The target was a Zn(2)-C6 fungal-type domain-containing protein from Clonostachys. Its site was a largely helical surface with adjoining loops, where hydrophobic side chains lay beside polar and charged ones. All structures and binding effects described here were computed, and none was measured experimentally.

Target sequence: MSSAAQGEALVIRRRPHYKSRTGCQRCRARRVKCDEQHPSCINCLKRGVKCDYIQQAADQQTPEHQELALEKPPYLDLEMFHHFCALTAYTLSTETPVRDMWRIHVPQLALGADYIMDGICAFAALHKAHQEPDRRESLLYHATRYHTSSLEKGLPLVSLITPENGSSMYIFSLLTLFFNLARPRRLDDSIMLGSGLLPGPVQLLRGTHLIRESHHALDRSPVALVFQSTERIFSYWKTHTPIEHPALSELHSRIVSLDDKDKERERVLLGAIHTLSRSYTFRDDIYNIEDKFRGYYTWLYEVGEDYLNLLSEANNEAMCILVFFAPLIRDLEAESWWVEGWSFYICEEVYSLLGEDFRPWIAWPIEQIGWVPPAQTEE

Starting minibinder, 67 residues: MKIIEKEVKIKGKTFKFPVNPNFPEPILGLIAEAIESKFPDPSSKDRAEIYKKAKEIVKKLKEKKKK

In silico complex, binder last:
Amino acid sequence: MSSAAQGEALVIRRRPHYKSRTGCQRCRARRVKCDEQHPSCINCLKRGVKCDYIQQAADQQTPEHQELALEKPPYLDLEMFHHFCALTAYTLSTETPVRDMWRIHVPQLALGADYIMDGICAFAALHKAHQEPDRRESLLYHATRYHTSSLEKGLPLVSLITPENGSSMYIFSLLTLFFNLARPRRLDDSIMLGSGLLPGPVQLLRGTHLIRESHHALDRSPVALVFQSTERIFSYWKTHTPIEHPALSELHSRIVSLDDKDKERERVLLGAIHTLSRSYTFRDDIYNIEDKFRGYYTWLYEVGEDYLNLLSEANNEAMCILVFFAPLIRDLEAESWWVEGWSFYICEEVYSLLGEDFRPWIAWPIEQIGWVPPAQTEE
Amino acid sequence: MKIIEKEVKIKGKTFKFPVNPNFPEPILGLIAEAIESKFPDPSSKDRAEIYKKAKEIVKKLKEKKKK
Repeated sequence: MSSAAQGEALVIRRRPHYKSRTGCQRCRARRVKCDEQHPSCINCLKRGVKCDYIQQAADQQTPEHQELALEKPPYLDLEMFHHFCALTAYTLSTETPVRDMWRIHVPQLALGADYIMDGICAFAALHKAHQEPDRRESLLYHATRYHTSSLEKGLPLVSLITPENGSSMYIFSLLTLFFNLARPRRLDDSIMLGSGLLPGPVQLLRGTHLIRESHHALDRSPVALVFQSTERIFSYWKTHTPIEHPALSELHSRIVSLDDKDKERERVLLGAIHTLSRSYTFRDDIYNIEDKFRGYYTWLYEVGEDYLNLLSEANNEAMCILVFFAPLIRDLEAESWWVEGWSFYICEEVYSLLGEDFRPWIAWPIEQIGWVPPAQTEE
Repeated sequence: MKIIEKEVKIKGKTFKFPVNPNFPEPILGLIAEAIESKFPDPSSKDRAEIYKKAKEIVKKLKEKKKK
């Protein structure tokens, strides 16, 4: 290793006739032979100057906008796959046939569909991060990488739906939705109210529904177990007469009292309350947790695009109605790790955008979930 | 059913992704998620721009899919 430098200044080994051919930039500029040692060549060390190899190593290892890439642990894919099959899949349903669809059938699909494999590893990594604080940041980093990889591979294929891949496309869309719901809320993160666009989970949920509606061949696949029970609940949700809920009736009265000149907007808002009351029926203790999920999420399918457009524009009344959905989510959070925090997140986003005159309108749902508003005096 | 490549530019970065022009509505959320996943730390404004671009693509594809 000790090249010409140990022969020191008196070495017989004369420098070759170099002409800025190789070596670090300083040695090339001085037209001396560089030993090309990293992180600093011997000539730079002797001169007490910073070698550009030090800068090259830093640039390559930490380029200007380089993500802080964590090295992938050995067998991470196998660990996440095992975790999904042994633990994570069980959290998606308490109903044995649906649970086995997630635990057995989906992993089998994943063995033949790398975008499904990446999707289940992404969701398992989120679940494991939720369970293991010591590994949380590493697992969240890798979960995001799995998720990105799943989307890169699966998005082109969702455009090529066939009878053979319909189940995989449906499962891919569900895994994407579950990841979106389960990933941690970042500080200052937003659900996109006031942007003119629908919230991401709403878009994903409605897309999954459209895939189901467009491909009835799914009825004969194991994934049909997911939507057969859902369709029973949808049918009941649509056809029953909802029981009057005092808090929703009060919200209804407040909207009517505004005497909005735009009567079509008023109709849309009152319709959203009416459909929400259908979901509130499922709070009754006679419904198990699975049917509560189905009944609550039906509102997001059925509430109508005109309401969702008002919501995307940060319409005050529409946002108030959304906060009344939060207690339904709160009911589920204790038993479903992948929706934890969403009731608070909705309240925080709406409260930050809501006009001061409308803040009293959401007092009841805030109290139901236990969310504490910030102080009103800030910058 | 020809896959077409769509391109969006956000914060000076260009993102390319394939789209099936015959099935645009179910993929709006997936397109937006795929673009967003390329950002290490997207702001609320970044997310709004991403979804706006995805919505424009879907809208144009729906207009061409007139039967």

The binder's first helix set Leu30 against target Val158, Phe172, Thr176 and Leu204, and Glu33 against target His147, Asn180 and Arg183. The preceding loop touched target Ser159 and Leu210, while the second helix reached target Asp189 and Gln203. Each trial mutated the reference, meaning the best binder so far, and was compared with it.

Trial 1 changed glutamate 33 to valine and tyrosine 51 to serine, with a large predicted loss. Binder Glu33 had hydrogen-bonded to target His147 and Asn180 and formed a salt bridge with Arg183, while binder Tyr51 had rested on target Gln203. The variant could not be placed reliably. Valine cannot make those polar bonds and serine offers little packing surface, so either mutation may have contributed.

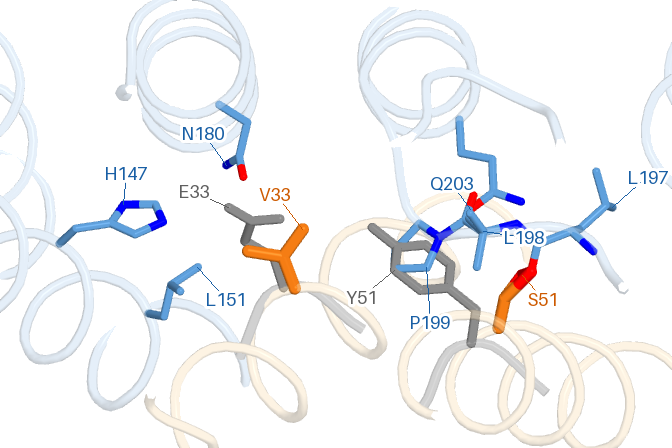
Glutamate 33 to valine and tyrosine 51 to serine near target His147, Asn180 and Gln203, with old side chains gray, new ones orange and target residues blue. Only one of the repeated predictions is pictured each time, with dashes for its possible hydrogen bonds; the description keeps to bonds found in a majority of the models.

In trial 2, asparagine 20 to alanine was strongly disfavored by the calculation. This binder loop residue had lain against target Ser159 and hydrogen-bonded to its backbone. No dependable binding arrangement emerged with alanine, suggesting that the amide helped locate the loop.

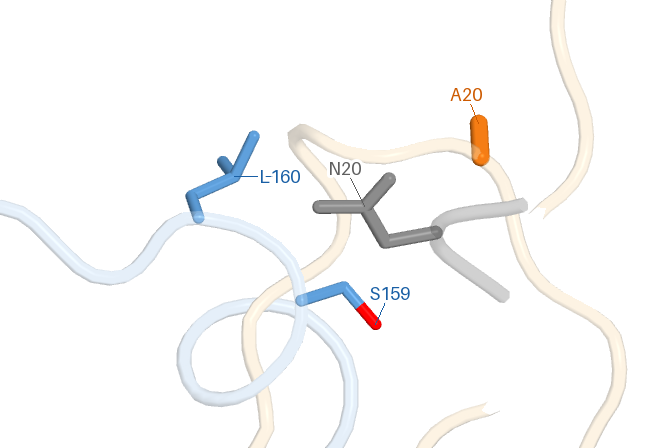
Asparagine 20 to alanine, overlaid on the reference pose, beside target Ser159 and Leu160.

Trial 3 combined isoleucine 31 to lysine with tyrosine 51 to phenylalanine and was computed to be highly unfavorable. Binder Ile31, in the first helix, had only grazed target Leu155. The variant's position was uncertain, and the cost of a charge near that leucine could not be separated from that of removing the hydroxyl from the ring beside target Gln203.

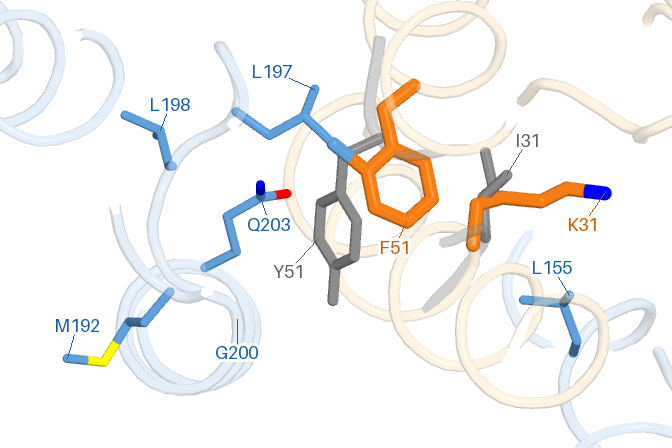
Isoleucine 31 to lysine and tyrosine 51 to phenylalanine, with target Leu155, Met192 and Gln203.

For asparagine 20 to leucine with leucine 28 to aspartate, in trial 4, the predicted effect was strongly negative. The complex was poorly defined. Leucine could not supply the hydrogen bond to target Ser159, and aspartate put a charge where the binder's first helix had packed against target Gln203. Both were plausible causes.

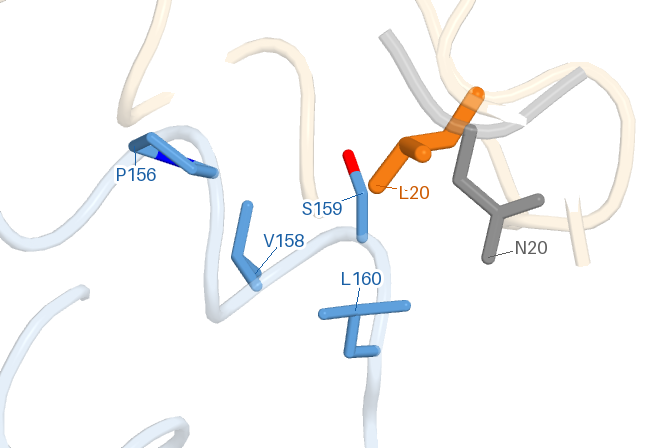
Asparagine 20 to leucine, overlaid on the reference pose, near target Pro156, Val158 and Ser159.

Trial 5, lysine 38 to arginine and arginine 47 to tyrosine, gave a large predicted loss. Binder Lys38 and Arg47 had formed salt bridges with target Glu152 and Asp189, respectively. Tyrosine removed a positive charge and arginine reshaped the other, but without a trustworthy pose or separate mutations, neither could be singled out.

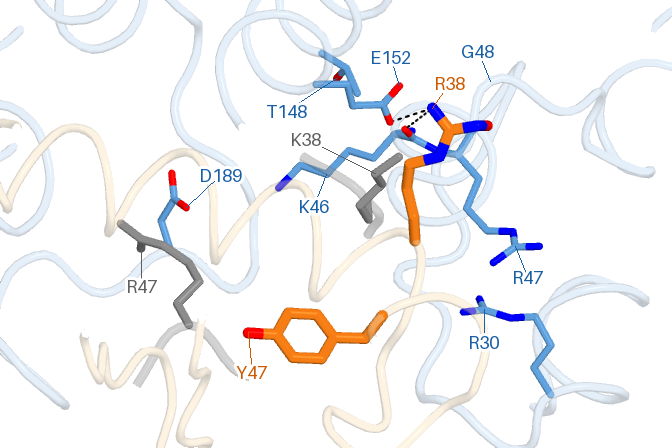
Lysine 38 to arginine and arginine 47 to tyrosine, with target Thr148, Glu152 and Asp189.

Glutamate 33 to lysine and lysine 52 to phenylalanine, in trial 6, were disfavored by the calculation. Binder Lys33 still hydrogen-bonded to target Asn180, but lost the bond to His147 and brought a like charge close to Arg183, probably replacing attraction with repulsion. Binder position 52 made no lasting contact in either form. Elsewhere, binder Asn20 stopped packing against target Ser159, and binder Ser37 lost its backbone hydrogen bond to target Thr148.

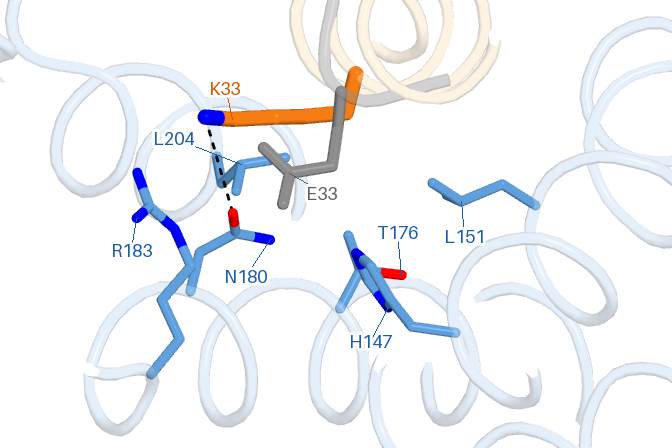
Glutamate 33 to lysine among target His147, Asn180 and Arg183.

Trial 7 changed alanine 34 to histidine, and the predicted effect was about neutral. From the binder's first helix, alanine had brushed target Leu151 and Leu155, whereas histidine lay against both and against Glu152. The ring evidently fitted without a clear benefit, and it was not retained.

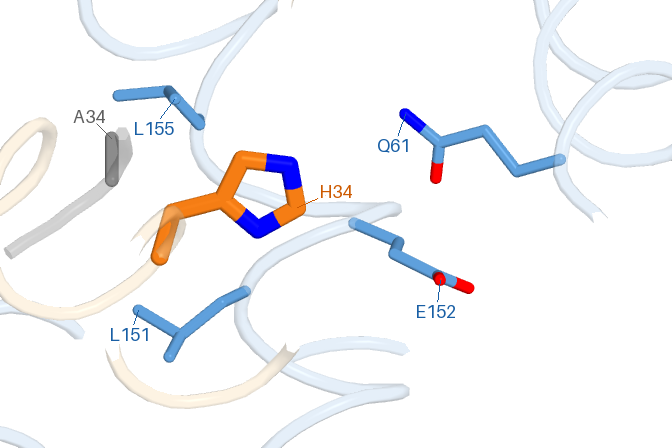
Alanine 34 to histidine beside target Leu151, Glu152 and Leu155.

In trial 8, isoleucine 3 to methionine with glutamate 33 to glutamine was computed to be very unfavorable. Binder Ile3 had touched target Ser159, but the variant's contacts could not be established. Glutamine can hydrogen-bond yet lacks the charge to pair with target Arg183, a possible explanation that did not exclude an effect of methionine.

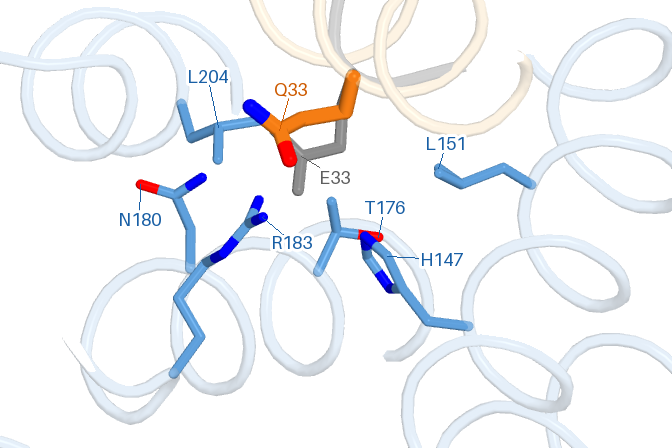
Glutamate 33 to glutamine with target His147, Asn180 and Arg183.

Leucine 30 to tyrosine and alanine 48 to leucine produced a predicted loss in trial 9. Binder Tyr30 kept leucine's partners and added target Ser173 and Gly207. In the second helix, binder position 48 exchanged glancing contact with target Met192 and Ser195 for packing against Leu193. Binder Glu33, however, lost contact with target Thr176, hinting that the larger ring crowded its neighbor.

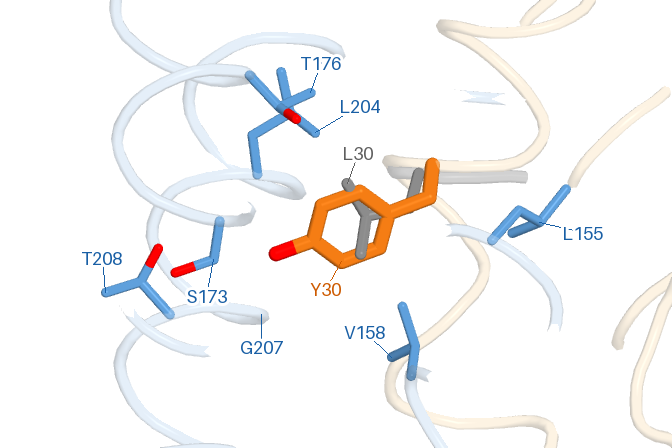
Leucine 30 to tyrosine among target Val158, Ser173, Thr176 and Leu204.

Trial 10 paired isoleucine 27 to asparagine with glutamate 33 to glutamine, and the calculation strongly disfavored it. No reliable placement was found. The binder had both made a polar residue of the loop side chain facing target Val158 and given up the charge facing target Arg183, so the role of glutamine again remained unresolved.

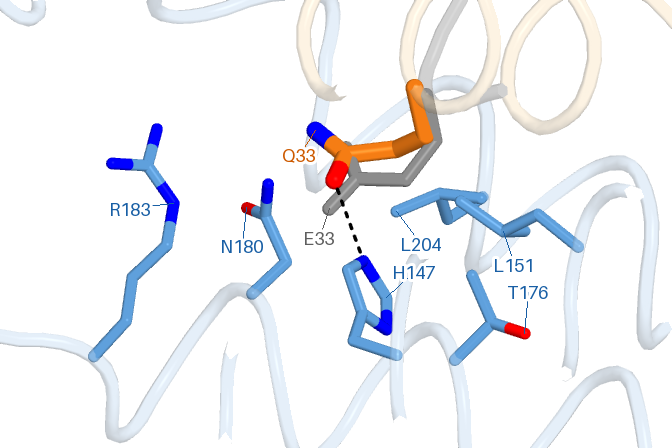
Glutamate 33 to glutamine near target Leu151, Thr176 and Arg183.

Asparagine 20 to glutamate, alone in trial 11, had a strongly negative predicted effect. Binder Glu20 still touched target Ser159 but no longer hydrogen-bonded to its backbone. Like alanine and leucine, charged glutamate has no side-chain hydrogen-bond donor, which suggested that this position needed one.

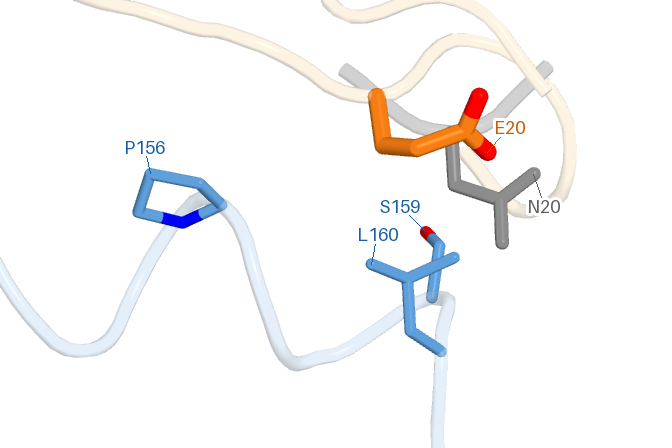
Asparagine 20 to glutamate beside target Pro156, Ser159 and Leu160.

Trial 12 changed proline 18 to lysine and tyrosine 51 to tryptophan, with a predicted gain. Lys18, in the binder's second strand, kept proline's contact with target Pro156. Binder Trp51 covered target Gly200 as well as Gln203, and its broad ring may have suited the surface left open by glycine. Binder Val19 gained contact with target Leu155, while binder Leu30 lost target Val158. Neither mutation was tested alone, and both passed into the new reference.

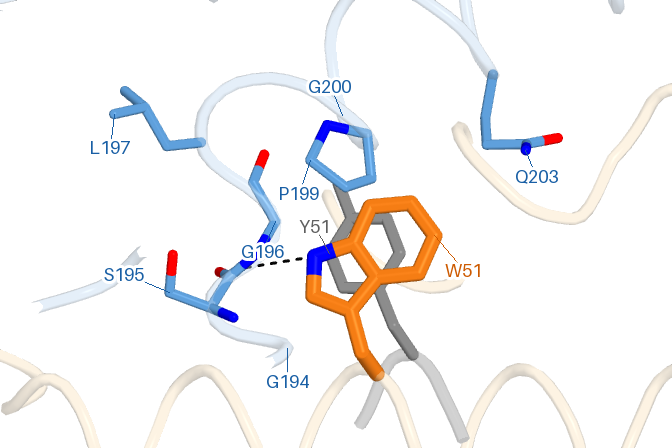
Tyrosine 51 to tryptophan near target Leu197, Gly200 and Gln203.

In trial 13, glutamate 25 to isoleucine and proline 40 to isoleucine were computed to be highly unfavorable. Binder Glu25 had only skimmed target Leu210, and neither binder Pro40 nor either isoleucine made persistent contact. The binder shifted, and its Leu30 regained target Val158. These contacts did not explain the loss, although altered loop conformations might.

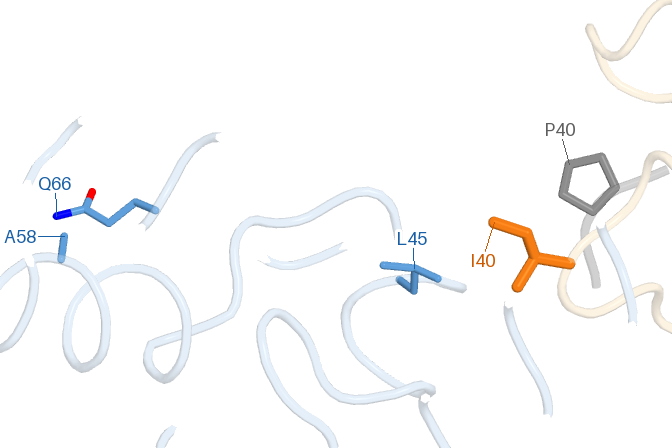
Proline 40 to isoleucine, with target Leu45, Ala58 and Gln66.

Trial 14, leucine 30 to tyrosine with arginine 47 to phenylalanine, brought a large predicted loss. Binder Tyr30 added target Val158 and Ser173, and binder Phe47 met target Leu197 while removing a like charge near Arg186. However, binder Pro26, Leu28 and Glu33 lost their packing against target Gly207, Gln203 and Thr176, respectively. The Thr176 contact thus disappeared in both Tyr30 variants, consistent with crowding, though each carried a second mutation.

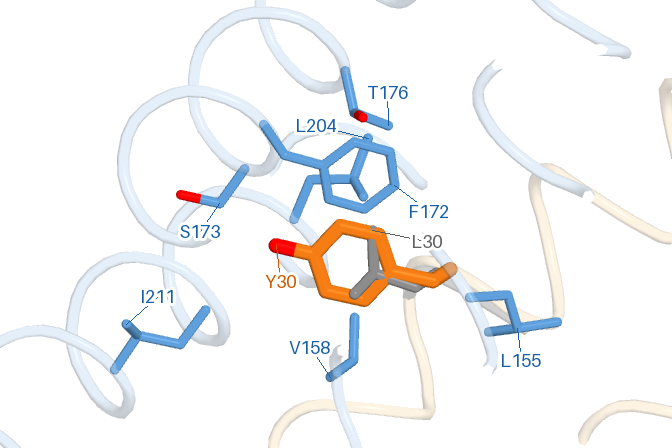
Leucine 30 to tyrosine among target Val158, Phe172, Ser173 and Thr176.

Isoleucine 27 to leucine, in trial 15, was strongly favored by the calculation and was retained. This binder loop side chain moved from target Leu155 and Val158 to Gly207 and Ile211. Binder Leu30 recovered target Val158, and binder Ser44 gained contact with target Ser190. Because the two isomers are equally large and similarly hydrophobic, moving the branch point away from the backbone probably let the loop fit better.

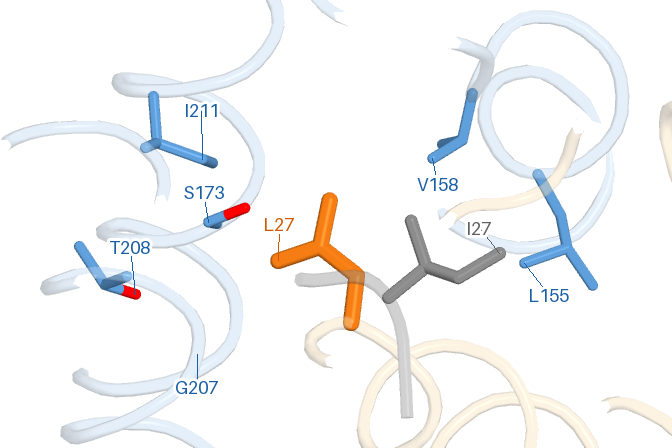
Isoleucine 27 to leucine with target Leu155, Val158, Gly207 and Ile211.

The best design carried proline 18 to lysine, isoleucine 27 to leucine and tyrosine 51 to tryptophan. It showed a large predicted gain over the start, and its interface was modelled with confidence.

Final sequence: MKIIEKEVKIKGKTFKFKVNPNFPEPLLGLIAEAIESKFPDPSSKDRAEIWKKAKEIVKKLKEKKKK

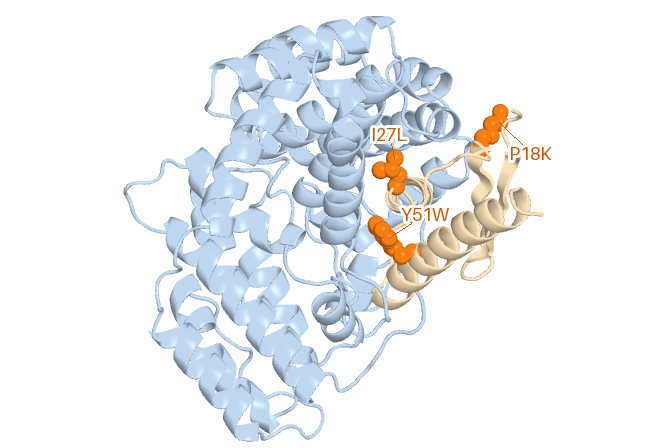
The final complex, with the target pale blue, the binder pale orange and side chains that differ from the start as orange spheres.

Overall, the predictions favored a well-fitted hydrophobic center bordered by specific polar contacts. Binder Leu27 against target Gly207 and Ile211 had the clearest support, alongside binder Leu30 against target Val158, Phe172 and Thr176. A broad aromatic at binder position 51, over target Met192, Gly200 and Gln203, was favored when introduced with lysine at binder position 18. Among the binder's polar residues, the predictions favored keeping the Asn20 amide beside target Ser159 and the Glu33 carboxylate facing target His147, Asn180 and Arg183. Binder Lys38 and Arg47 complemented target Glu152 and Asp189, although the charged positions were tested only in pairs of mutations.

Changes to avoid, by the same predictions, were replacing binder Asn20 with a side chain unable to donate a hydrogen bond and, less certainly, removing the acid at binder position 33, enlarging position 30 to tyrosine, or placing isoleucines at loop positions 25 and 40. Added contact alone did not ensure a predicted gain.